The target is a DUF222 domain-containing protein from Mycolicibacterium.

Target sequence: MGCSREDVLGAFDALDTVVESILALDYDALSAAERVGLDARLERNLRRLPVAEQALIASVIAETEPARLGEGSWKKVLITALRVSGADAGRRLRRAKALGPRRGLTGTPLPPLWESTAAAQAQGLLGEEHVAIIARACQVFCVSRLCDFPGGCRYRYGSMRSG

Starting binder sequence: MEDLSKEEIKEIFNALKPLEKYESTVEVVKYLLEDLKGMMSKEDFKELLEYLSENFKDDNPDVGDIFDDFLKEVE

Structure prediction before any mutation:
């Protein structure tokens, strides 16, 4: 169930090694049809890798606060660490919330909010353009329905930065 | 739970319009509908499906078939 530190870091070291090997290839020995087949195979792997990022982001958010990482917000944590735009950091946070693993109040694992989409992404069946379409459609409910909570929920949708 | 508004239905429809260009990716609709099914009442889901089916039937028959398949399951 739990991975050791060595297992986690070793898997990412292996990823680094494999990526460098692929970048060194030339494709002269393959037919055009075979090259297109490899591009499709590469695409499928690229579609699966965001699942790992979504789990990483979800796990960090579940454990600590942005201040412990030297920033005023999770968006700023990602901007600084990944060197991405604010818009892209926001997108990654929304993906992690919707598609990443969750835990209940007792620490019990919960399925992702968009369970069917998350499963398809993990199989390489959906790319970011597909997930963006799904997210746009589902976003209607996340905004309108989350704000129905009594008490302090009323400003969540309208003042993301004034908090 | 509040009923699904006509504006929410139209926004879902508008989000799905780009699929008209992605014939080979029409199955994206299946994953969306499975997740939406869990977010609303059976009655709201049926109303959504009826709207989508009516408004997509001439534009993309493969997507229309998916909506119709889900309608059969709601019945």
């Amino acid at each position: 169930m739990g991975c050791s530190r060595e297992d986690v870091l070793g898997a990412f070291d292996a990823l680094d090694t494999v990526v460098e090997s692929i970048l060194a290839l030339d494709y002269d020995a393959l037919s055009a049809a075979e090259r297109v087949g490899l591009d499709a195979r590469l695409e499928r792997n690229l579609r699966r890798l965001p699942v790992a990022e979504q789990a990483l982001i979800a796990s960090v958010i579940a454990e600590t606060e942005p201040a412990r990482l030297g920033e005023g917000s999770w968006k700023k944590v990602l901007i600084t660490a990944l060197r991405v735009s604010g818009a892209d950091a926001g997108r990654r946070l929304r993906r992690a919330k919707a598609l990443g693993p969750r835990r209940g109040l007792t620490g019990t694992p919960l399925p992702p909010l968009w369970e069917s989409t998350a499963a398809a992404q993990a199989q390489g069946l959906l790319g970011e353009e597909h997930v963006a379409i799904i997210a746009r459609a589902c976003q209607v409910f996340c905004v309108s329905r989350l704000c129905d909570f009594p008490g302090g929920c009323r400003y969540r949708y309208g003042s993301m930065r004034s908090g | 739970m509040e009923d699904l508004s006509k504006e929410e239905i139209k926004e879902i429809f508008n989000a799905l319009k780009p699929l008209e260009k992605y014939e080979s990716t029409v199955e994206v609709v299946k994953y969306l509908l499975e997740d939406l099914k869990g977010m609303m009442s059976k009655e709201d889901f049926k109303e959504l499906l009826e709207y989508l089916s009516e408004n997509f039937k001439d534009d993309n028959p493969d997507v229309g078939d998916i909506f119709d398949d889900f309608l059969k399951e709601v019945e």

All structures and outcomes here come from computational prediction, and none has been confirmed by experiment.

What happens with E54D, which shortens an acidic side chain on the binder's third helix that has no lasting contact with the target? Predicted affinity is essentially unchanged. The aspartate also stays off the interface, which probably explains the result, and the starting design remains the baseline.

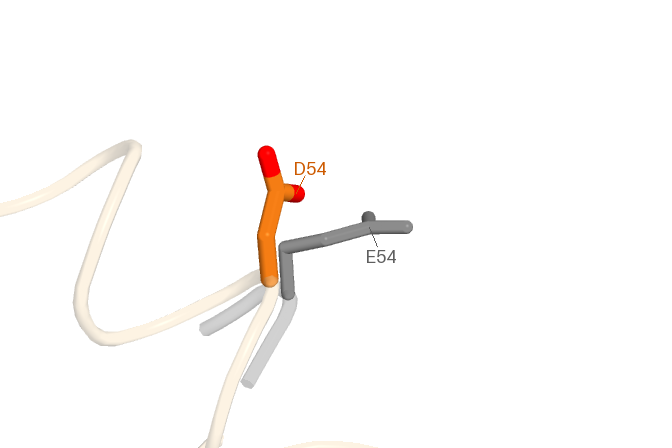
Binder mutation E54D, with the old side chain gray and the new one orange; target residues, otherwise blue, are too distant to be drawn. In every panel, a dashed line is a polar contact in that particular model; the text goes by what most predictions agree on, which may be fewer bonds.

How do E8D, A15N and M40T fare together? Binder E8 rests on target V140 and hydrogen-bonds to S144, A15 lies against target R136 and A137, and M40 against target F141. The mutant ranks about level with the baseline. D8 keeps V140 but loses the hydrogen bond, N15 only grazes the target, and T40 still meets F141. Hydrogen bonds to target R145 and E129 also disappear, without evident net cost.

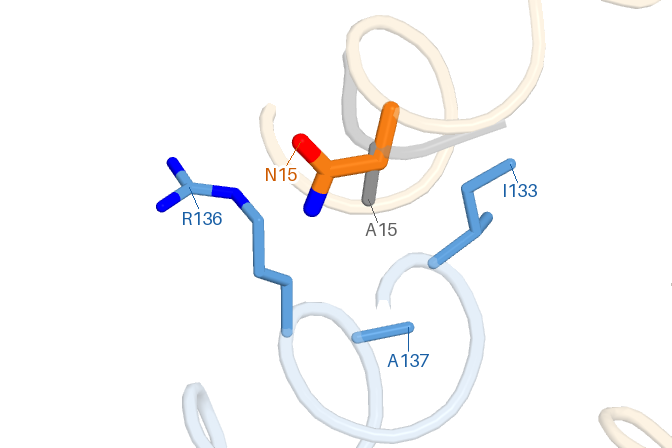
Binder mutation A15N beside target I133, R136 and A137.

What about D35L and L36I on the second helix? Binder D35 sits against target W114 and S116, hydrogen-bonding to the backbone of E115, S116 and T117 and to the T117 side chain, while L36 touches target F141. Predicted affinity decreases sharply, and the binder cannot be placed reliably. Leucine cannot make those hydrogen bonds, a likely cause, although this mutant does not separate the two mutations.

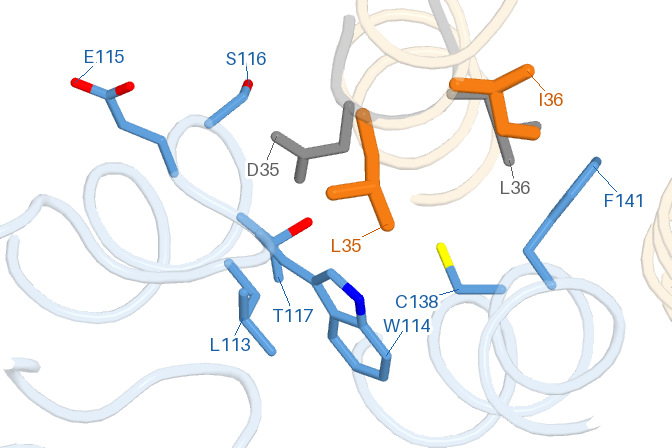
D35L and L36I laid onto the earlier pose, with target L113 through T117, C138 and F141.

What follows from combining E8D, Y22F and S24N? Binder E8 contacts target V140 and S144, loop residue Y22 leans on and hydrogen-bonds to target E129, and S24 has no steady partner. This mutant is predicted to bind more tightly and becomes the baseline. F22 lies across target E129, H130 and I133, N24 brushes L125 and H130, and D8 retains V140. Broader contact for the ring may outweigh the lost hydrogen bonds, but no single mutation can take the credit.

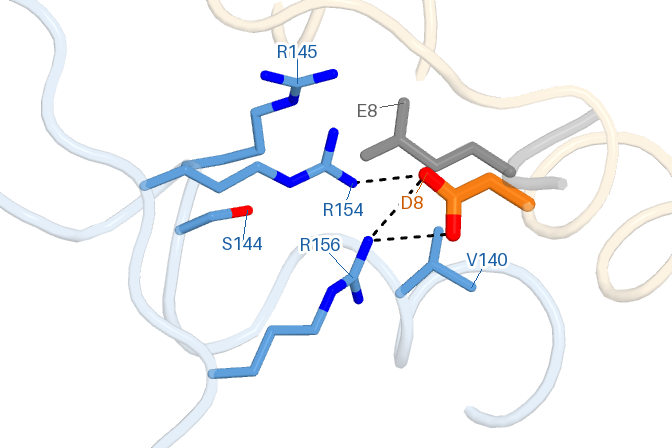
Binder mutation E8D with target V140, S144, R145, R154 and R156.

Where do P18K and L36I lead, given that binder P18 in the first helix touches target I133 and L36 touches target F141? The mutant ranks higher, and both mutations are kept. K18 still meets I133, I36 skims target C138, and the binder shifts, bringing D8 onto F141 and moving L4 off it. Removing a helical proline may help, though that is not tested alone. Since L36I is tolerated here, D35L looks the likelier source of the earlier loss.

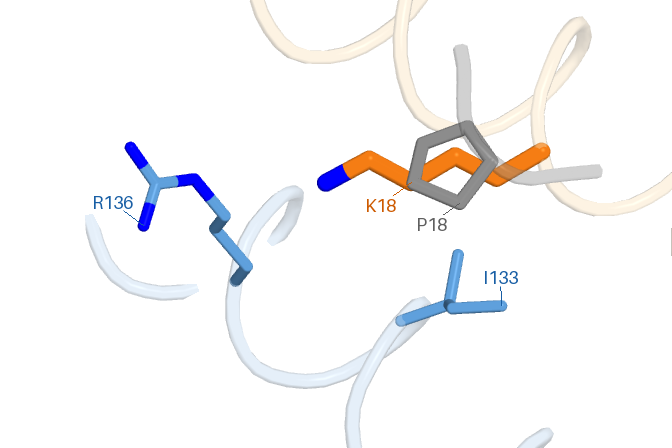
Binder mutation P18K near target I133 and R136.

What does M40T do by itself, replacing a binder loop methionine that rests on target F141? Predicted affinity increases, giving a new baseline. T40 hardly reaches F141, but binder L4 returns to that ring, D8 moves from it to target V140, and A15 settles against target A137. The smaller side chain may leave the first helix room to seat itself better.

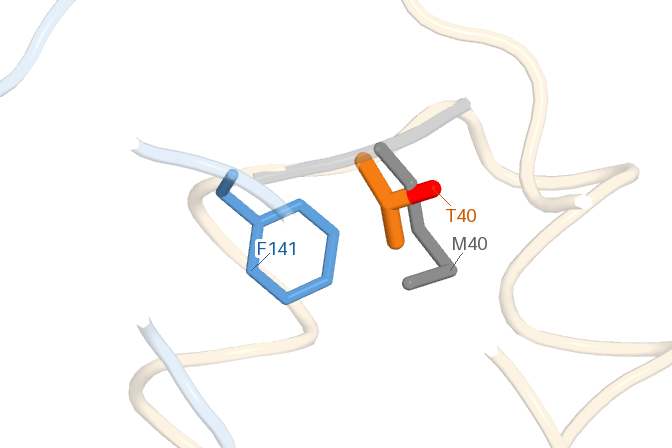
M40T beside target F141, with the old binder laid onto the new pose.

Suppose one side chain shrinks and another grows: what comes of I12A with F22W? Binder I12 contacts target F141, and F22 spans target E129, H130 and I133. The result is a large predicted loss. A12 only brushes I133 and A137, W22 has no stable contact, and the binder shifts, with I9 meeting F141 as L4 leaves it. Alanine may be too small, tryptophan too bulky, or both, and neither is kept.

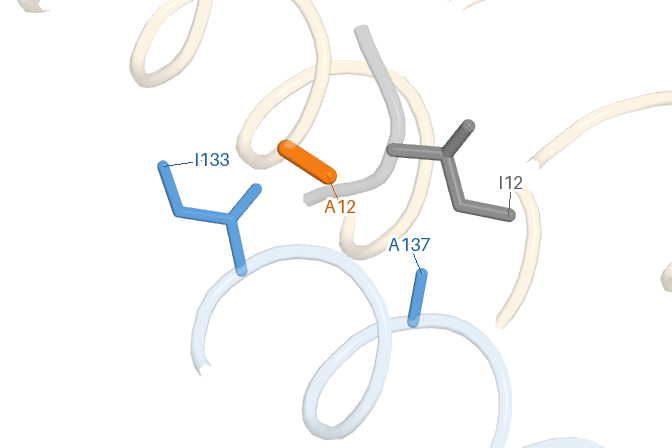
I12A near target I133 and A137, with the old binder laid onto the new pose.

How does the design respond to E11I and Y31I? Binder E11 just reaches target V140, while Y31 lies against target A120 and L126 and makes a backbone hydrogen bond to S116. The mutant scores above the baseline and replaces it. I11 nestles against target R136 and V140, I31 fits against S116, T117 and A120, and binder D35 gains a further hydrogen bond to S116. Better nonpolar cover for V140 and a closer fit around D35 are both plausible contributors.

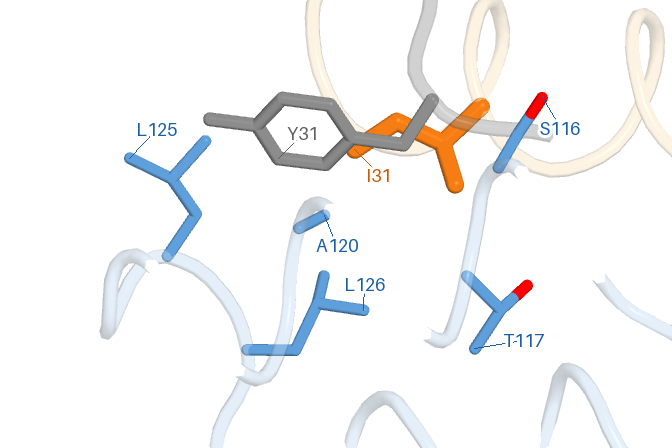
Binder mutation Y31I among target S116, T117, A120, L125 and L126.

What if binder A15, which touches target A137, and E47, away from the interface on the third helix, undergo A15N and E47D? Predicted affinity holds steady, so the baseline stays. N15 contacts A137 and hydrogen-bonds to target R136, but binder I11 loses that arginine, and the positive charge of binder K18 now lies near it. These changes may cancel out.

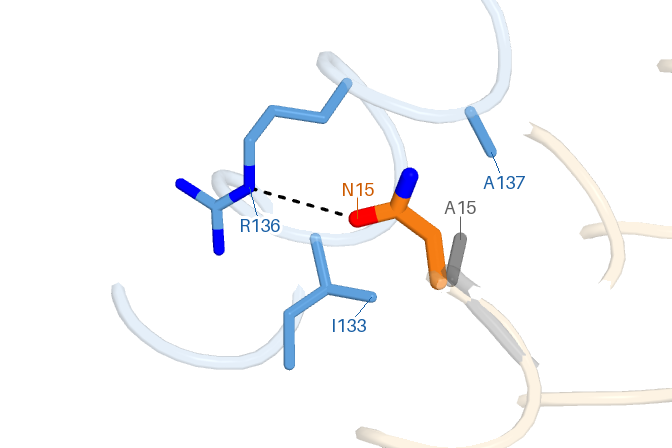
Binder mutation A15N facing target I133, R136 and A137.

And A15N with F13Y, which adds a hydroxyl to a binder ring lacking steady target contact? With A15 again starting against target A137, the mutant ranks about the same as the baseline. Y13 finds no partner, and N15 makes the same apparent trade: a hydrogen bond to target R136, set against a lost I11 contact and like charges in proximity.

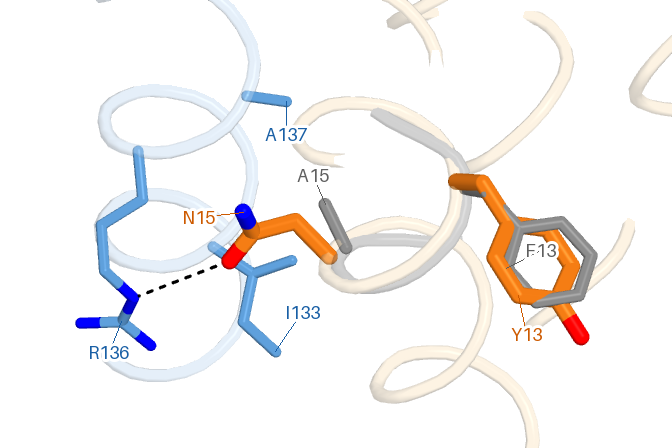
Binder mutations A15N and F13Y, with target I133, R136 and A137.

What is the effect of reversing charges with E2K and E34K, where binder E2 grazes target R156 and E34 grazes target S116? There is no clear predicted gain or loss. K2 hydrogen-bonds to the backbone of target V140, and K34 remains at the edge of S116. Both positions seem too peripheral for their charge to matter much.

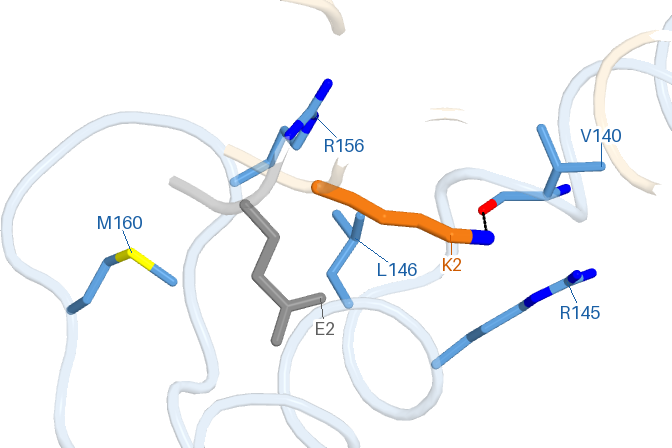
Binder mutation E2K with target V140, R145, L146, R156 and M160.

How about I9H with A15N, when binder I9 has no lasting target contact and A15 sits on target A137? The mutant scores level with the baseline. H9 stays off the interface, while N15 lies against target R136 and A137, this time without a hydrogen bond. R136 again parts from binder I11 and lies near K18, possibly offsetting the added contact.

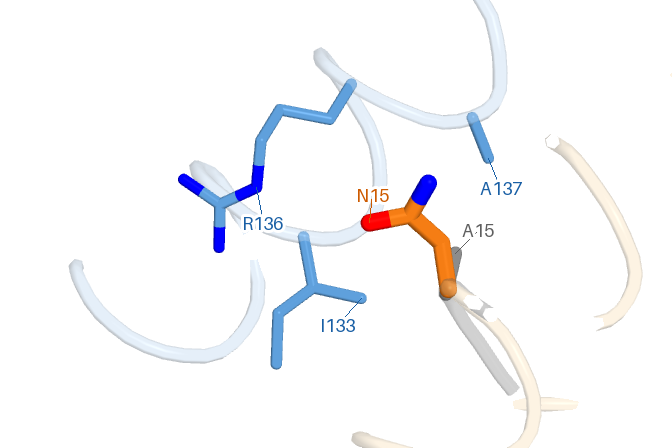
Target I133, R136 and A137 around binder mutation A15N.

What emerges from pairing E2K with A15N, altering the binder's light touch on target R156 and its contact with A137? Predicted affinity hardly moves. K2 now rests on target V140 and F141, and N15 on R136 and A137. Binder I11 exchanges target R136 for Q139, and M39 loses target C138, so contact seems to be redistributed more than improved.

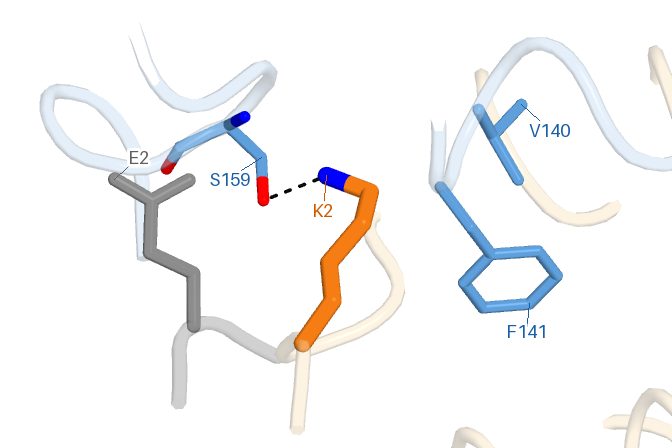
E2K near target V140, F141 and S159, with the old binder laid onto the new pose.

What if Y51F joins E2K and A15N? Binder Y51, on the third helix, has no steady partner, while E2 skims target R156 and A15 meets A137. The ranking is much the same as the baseline's. Neither K2 nor F51 holds on to the target, and N15 hydrogen-bonds to R136 with the familiar changes at binder I11 and K18. The varying contacts of K2 suggest a mobile chain end.

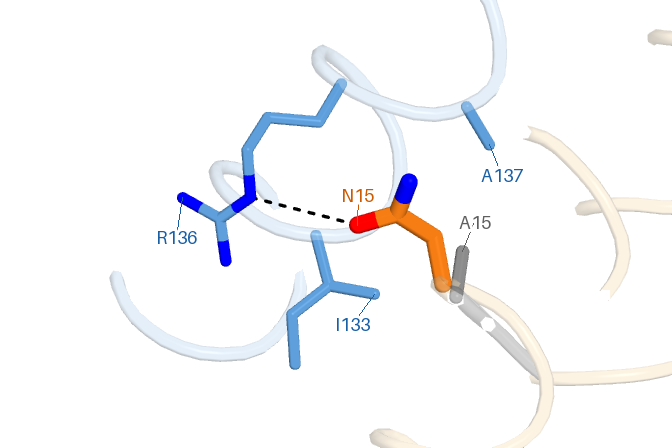
Binder mutation A15N shown with target I133, R136 and A137.

Where does A15N land alongside S53A, which removes a third-helix hydroxyl? Of these binder residues, only A15 steadily touches the target, at A137. The mutant is predicted to bind about as tightly as the baseline. A53 remains uninvolved, and the N15 hydrogen bond to target R136 again appears balanced by the loss of I11 contact and the nearness of K18.

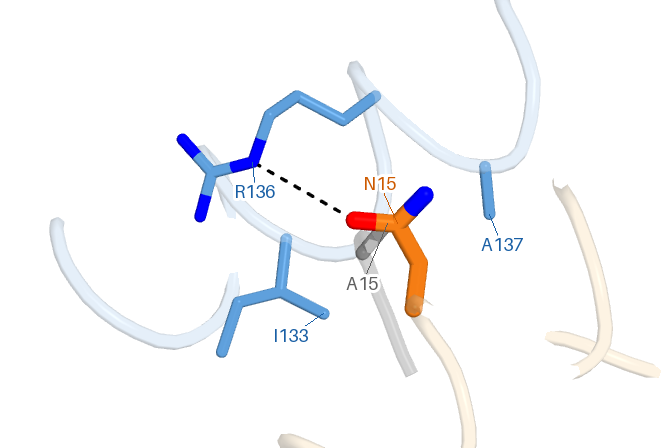
The binder's A15N site next to target I133, R136 and A137.

What about the neighbouring mutations N14E and A15N, where binder N14 has no regular partner and A15 touches target A137? Predicted affinity stays about where it was. The binder shifts, yet E14 gains no contact, and N15 meets target R136 and A137 as I11 leaves the arginine and K18 lies close to it. The added negative charge seems to find nothing to pair with on the target.

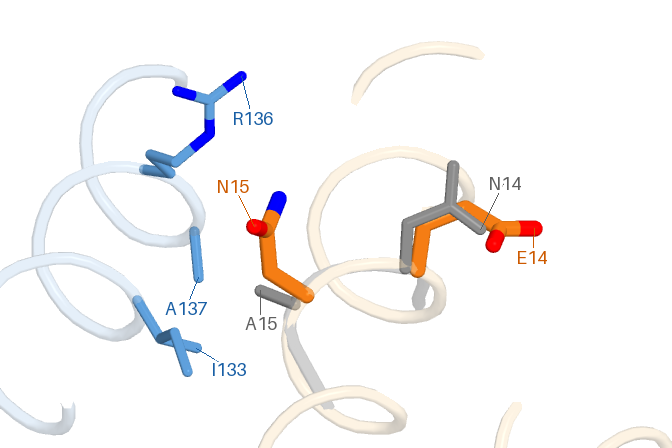
Binder mutations A15N and N14E, with target I133, R136 and A137.

What does D35F do alone? Binder D35 lies against target W114 and S116 and hydrogen-bonds to the E115 to T117 backbone and the S116 and T117 side chains. The mutant is predicted to bind far more weakly, and no dependable bound arrangement emerges. A ring might seem a good neighbour for W114, but it cannot accept these hydrogen bonds as a compact carboxylate does. Together with the mutant containing D35L, this points to D35 as a polar anchor.

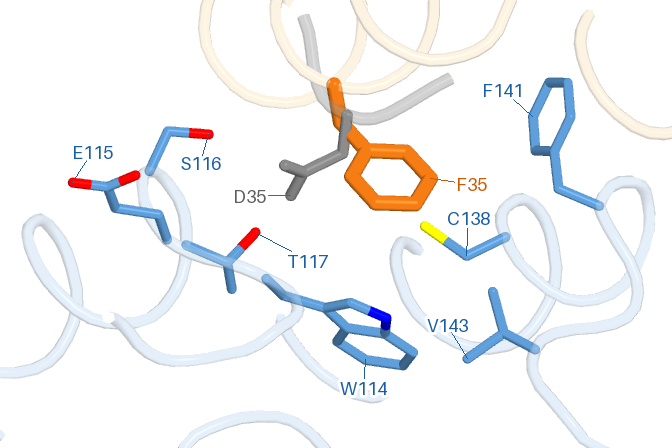
Binder mutation D35F with target W114 through T117, C138, F141 and V143.

How do the nonpolar replacements D8F and K21L play out? Binder D8 touches target V140 and forms a salt bridge with R156, while K21 grazes target E129. The mutant ranks far lower. F8 contacts V140 and F141 without the salt bridge, L21 has no steady contact, and the binder shifts, pulling L4 and I12 off F141. The new ring may displace better-fitting side chains as well as removing a charge pair, although K21L could share responsibility.

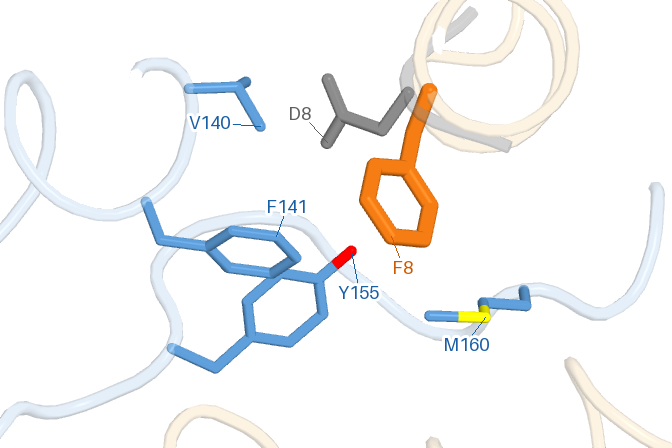
D8F near target V140, F141, Y155 and M160, with the old binder laid onto the new pose.

The best design overall is the baseline reached with E11I and Y31I, which also carries E8D, P18K, Y22F, S24N, L36I and M40T. It ranks far higher than the start, and its interface is predicted with confidence.

Final binder sequence: MEDLSKEDIKIIFNALKKLEKFENTVEVVKILLEDIKGMTSKEDFKELLEYLSENFKDDNPDVGDIFDDFLKEVE

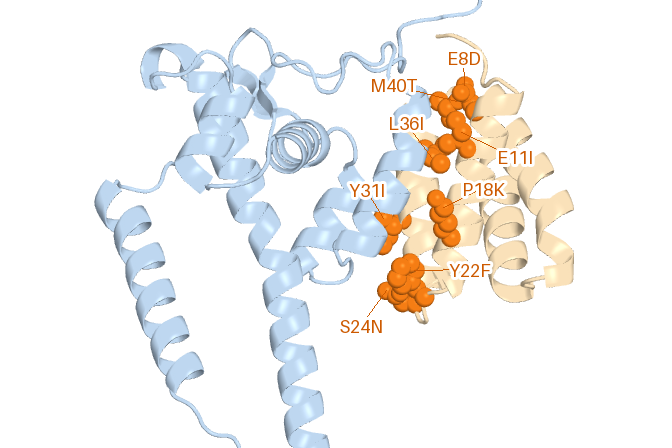
The whole final complex, with the target pale blue, the binder pale orange and side chains that differ from the start as orange spheres.

So what does this target want from a binder? The predictions most clearly favor aspartate at binder position 35, hydrogen-bonded to target E115 through T117, with isoleucine at 31 fitting alongside. They also favor nonpolar cover for the target's helical face: binder L4, I11, I12, I36 and M39 around target V140 and F141, and binder A15, L19, F22, V28 and L32 along target I133, I134 and A137. At the edges, the preferred design pairs binder D8 with target R156, hydrogen-bonds N24 to target L125 and H130, and has a small threonine in place of methionine at 40.

The predictions disfavor a hydrophobic residue at binder position 35, as well as the combinations I12A with F22W and D8F with K21L, in which larger rings accompany a shifted binder and lost contacts. They show no net reward for the mutants carrying asparagine at 15, peripheral charge reversals or changes to the third helix.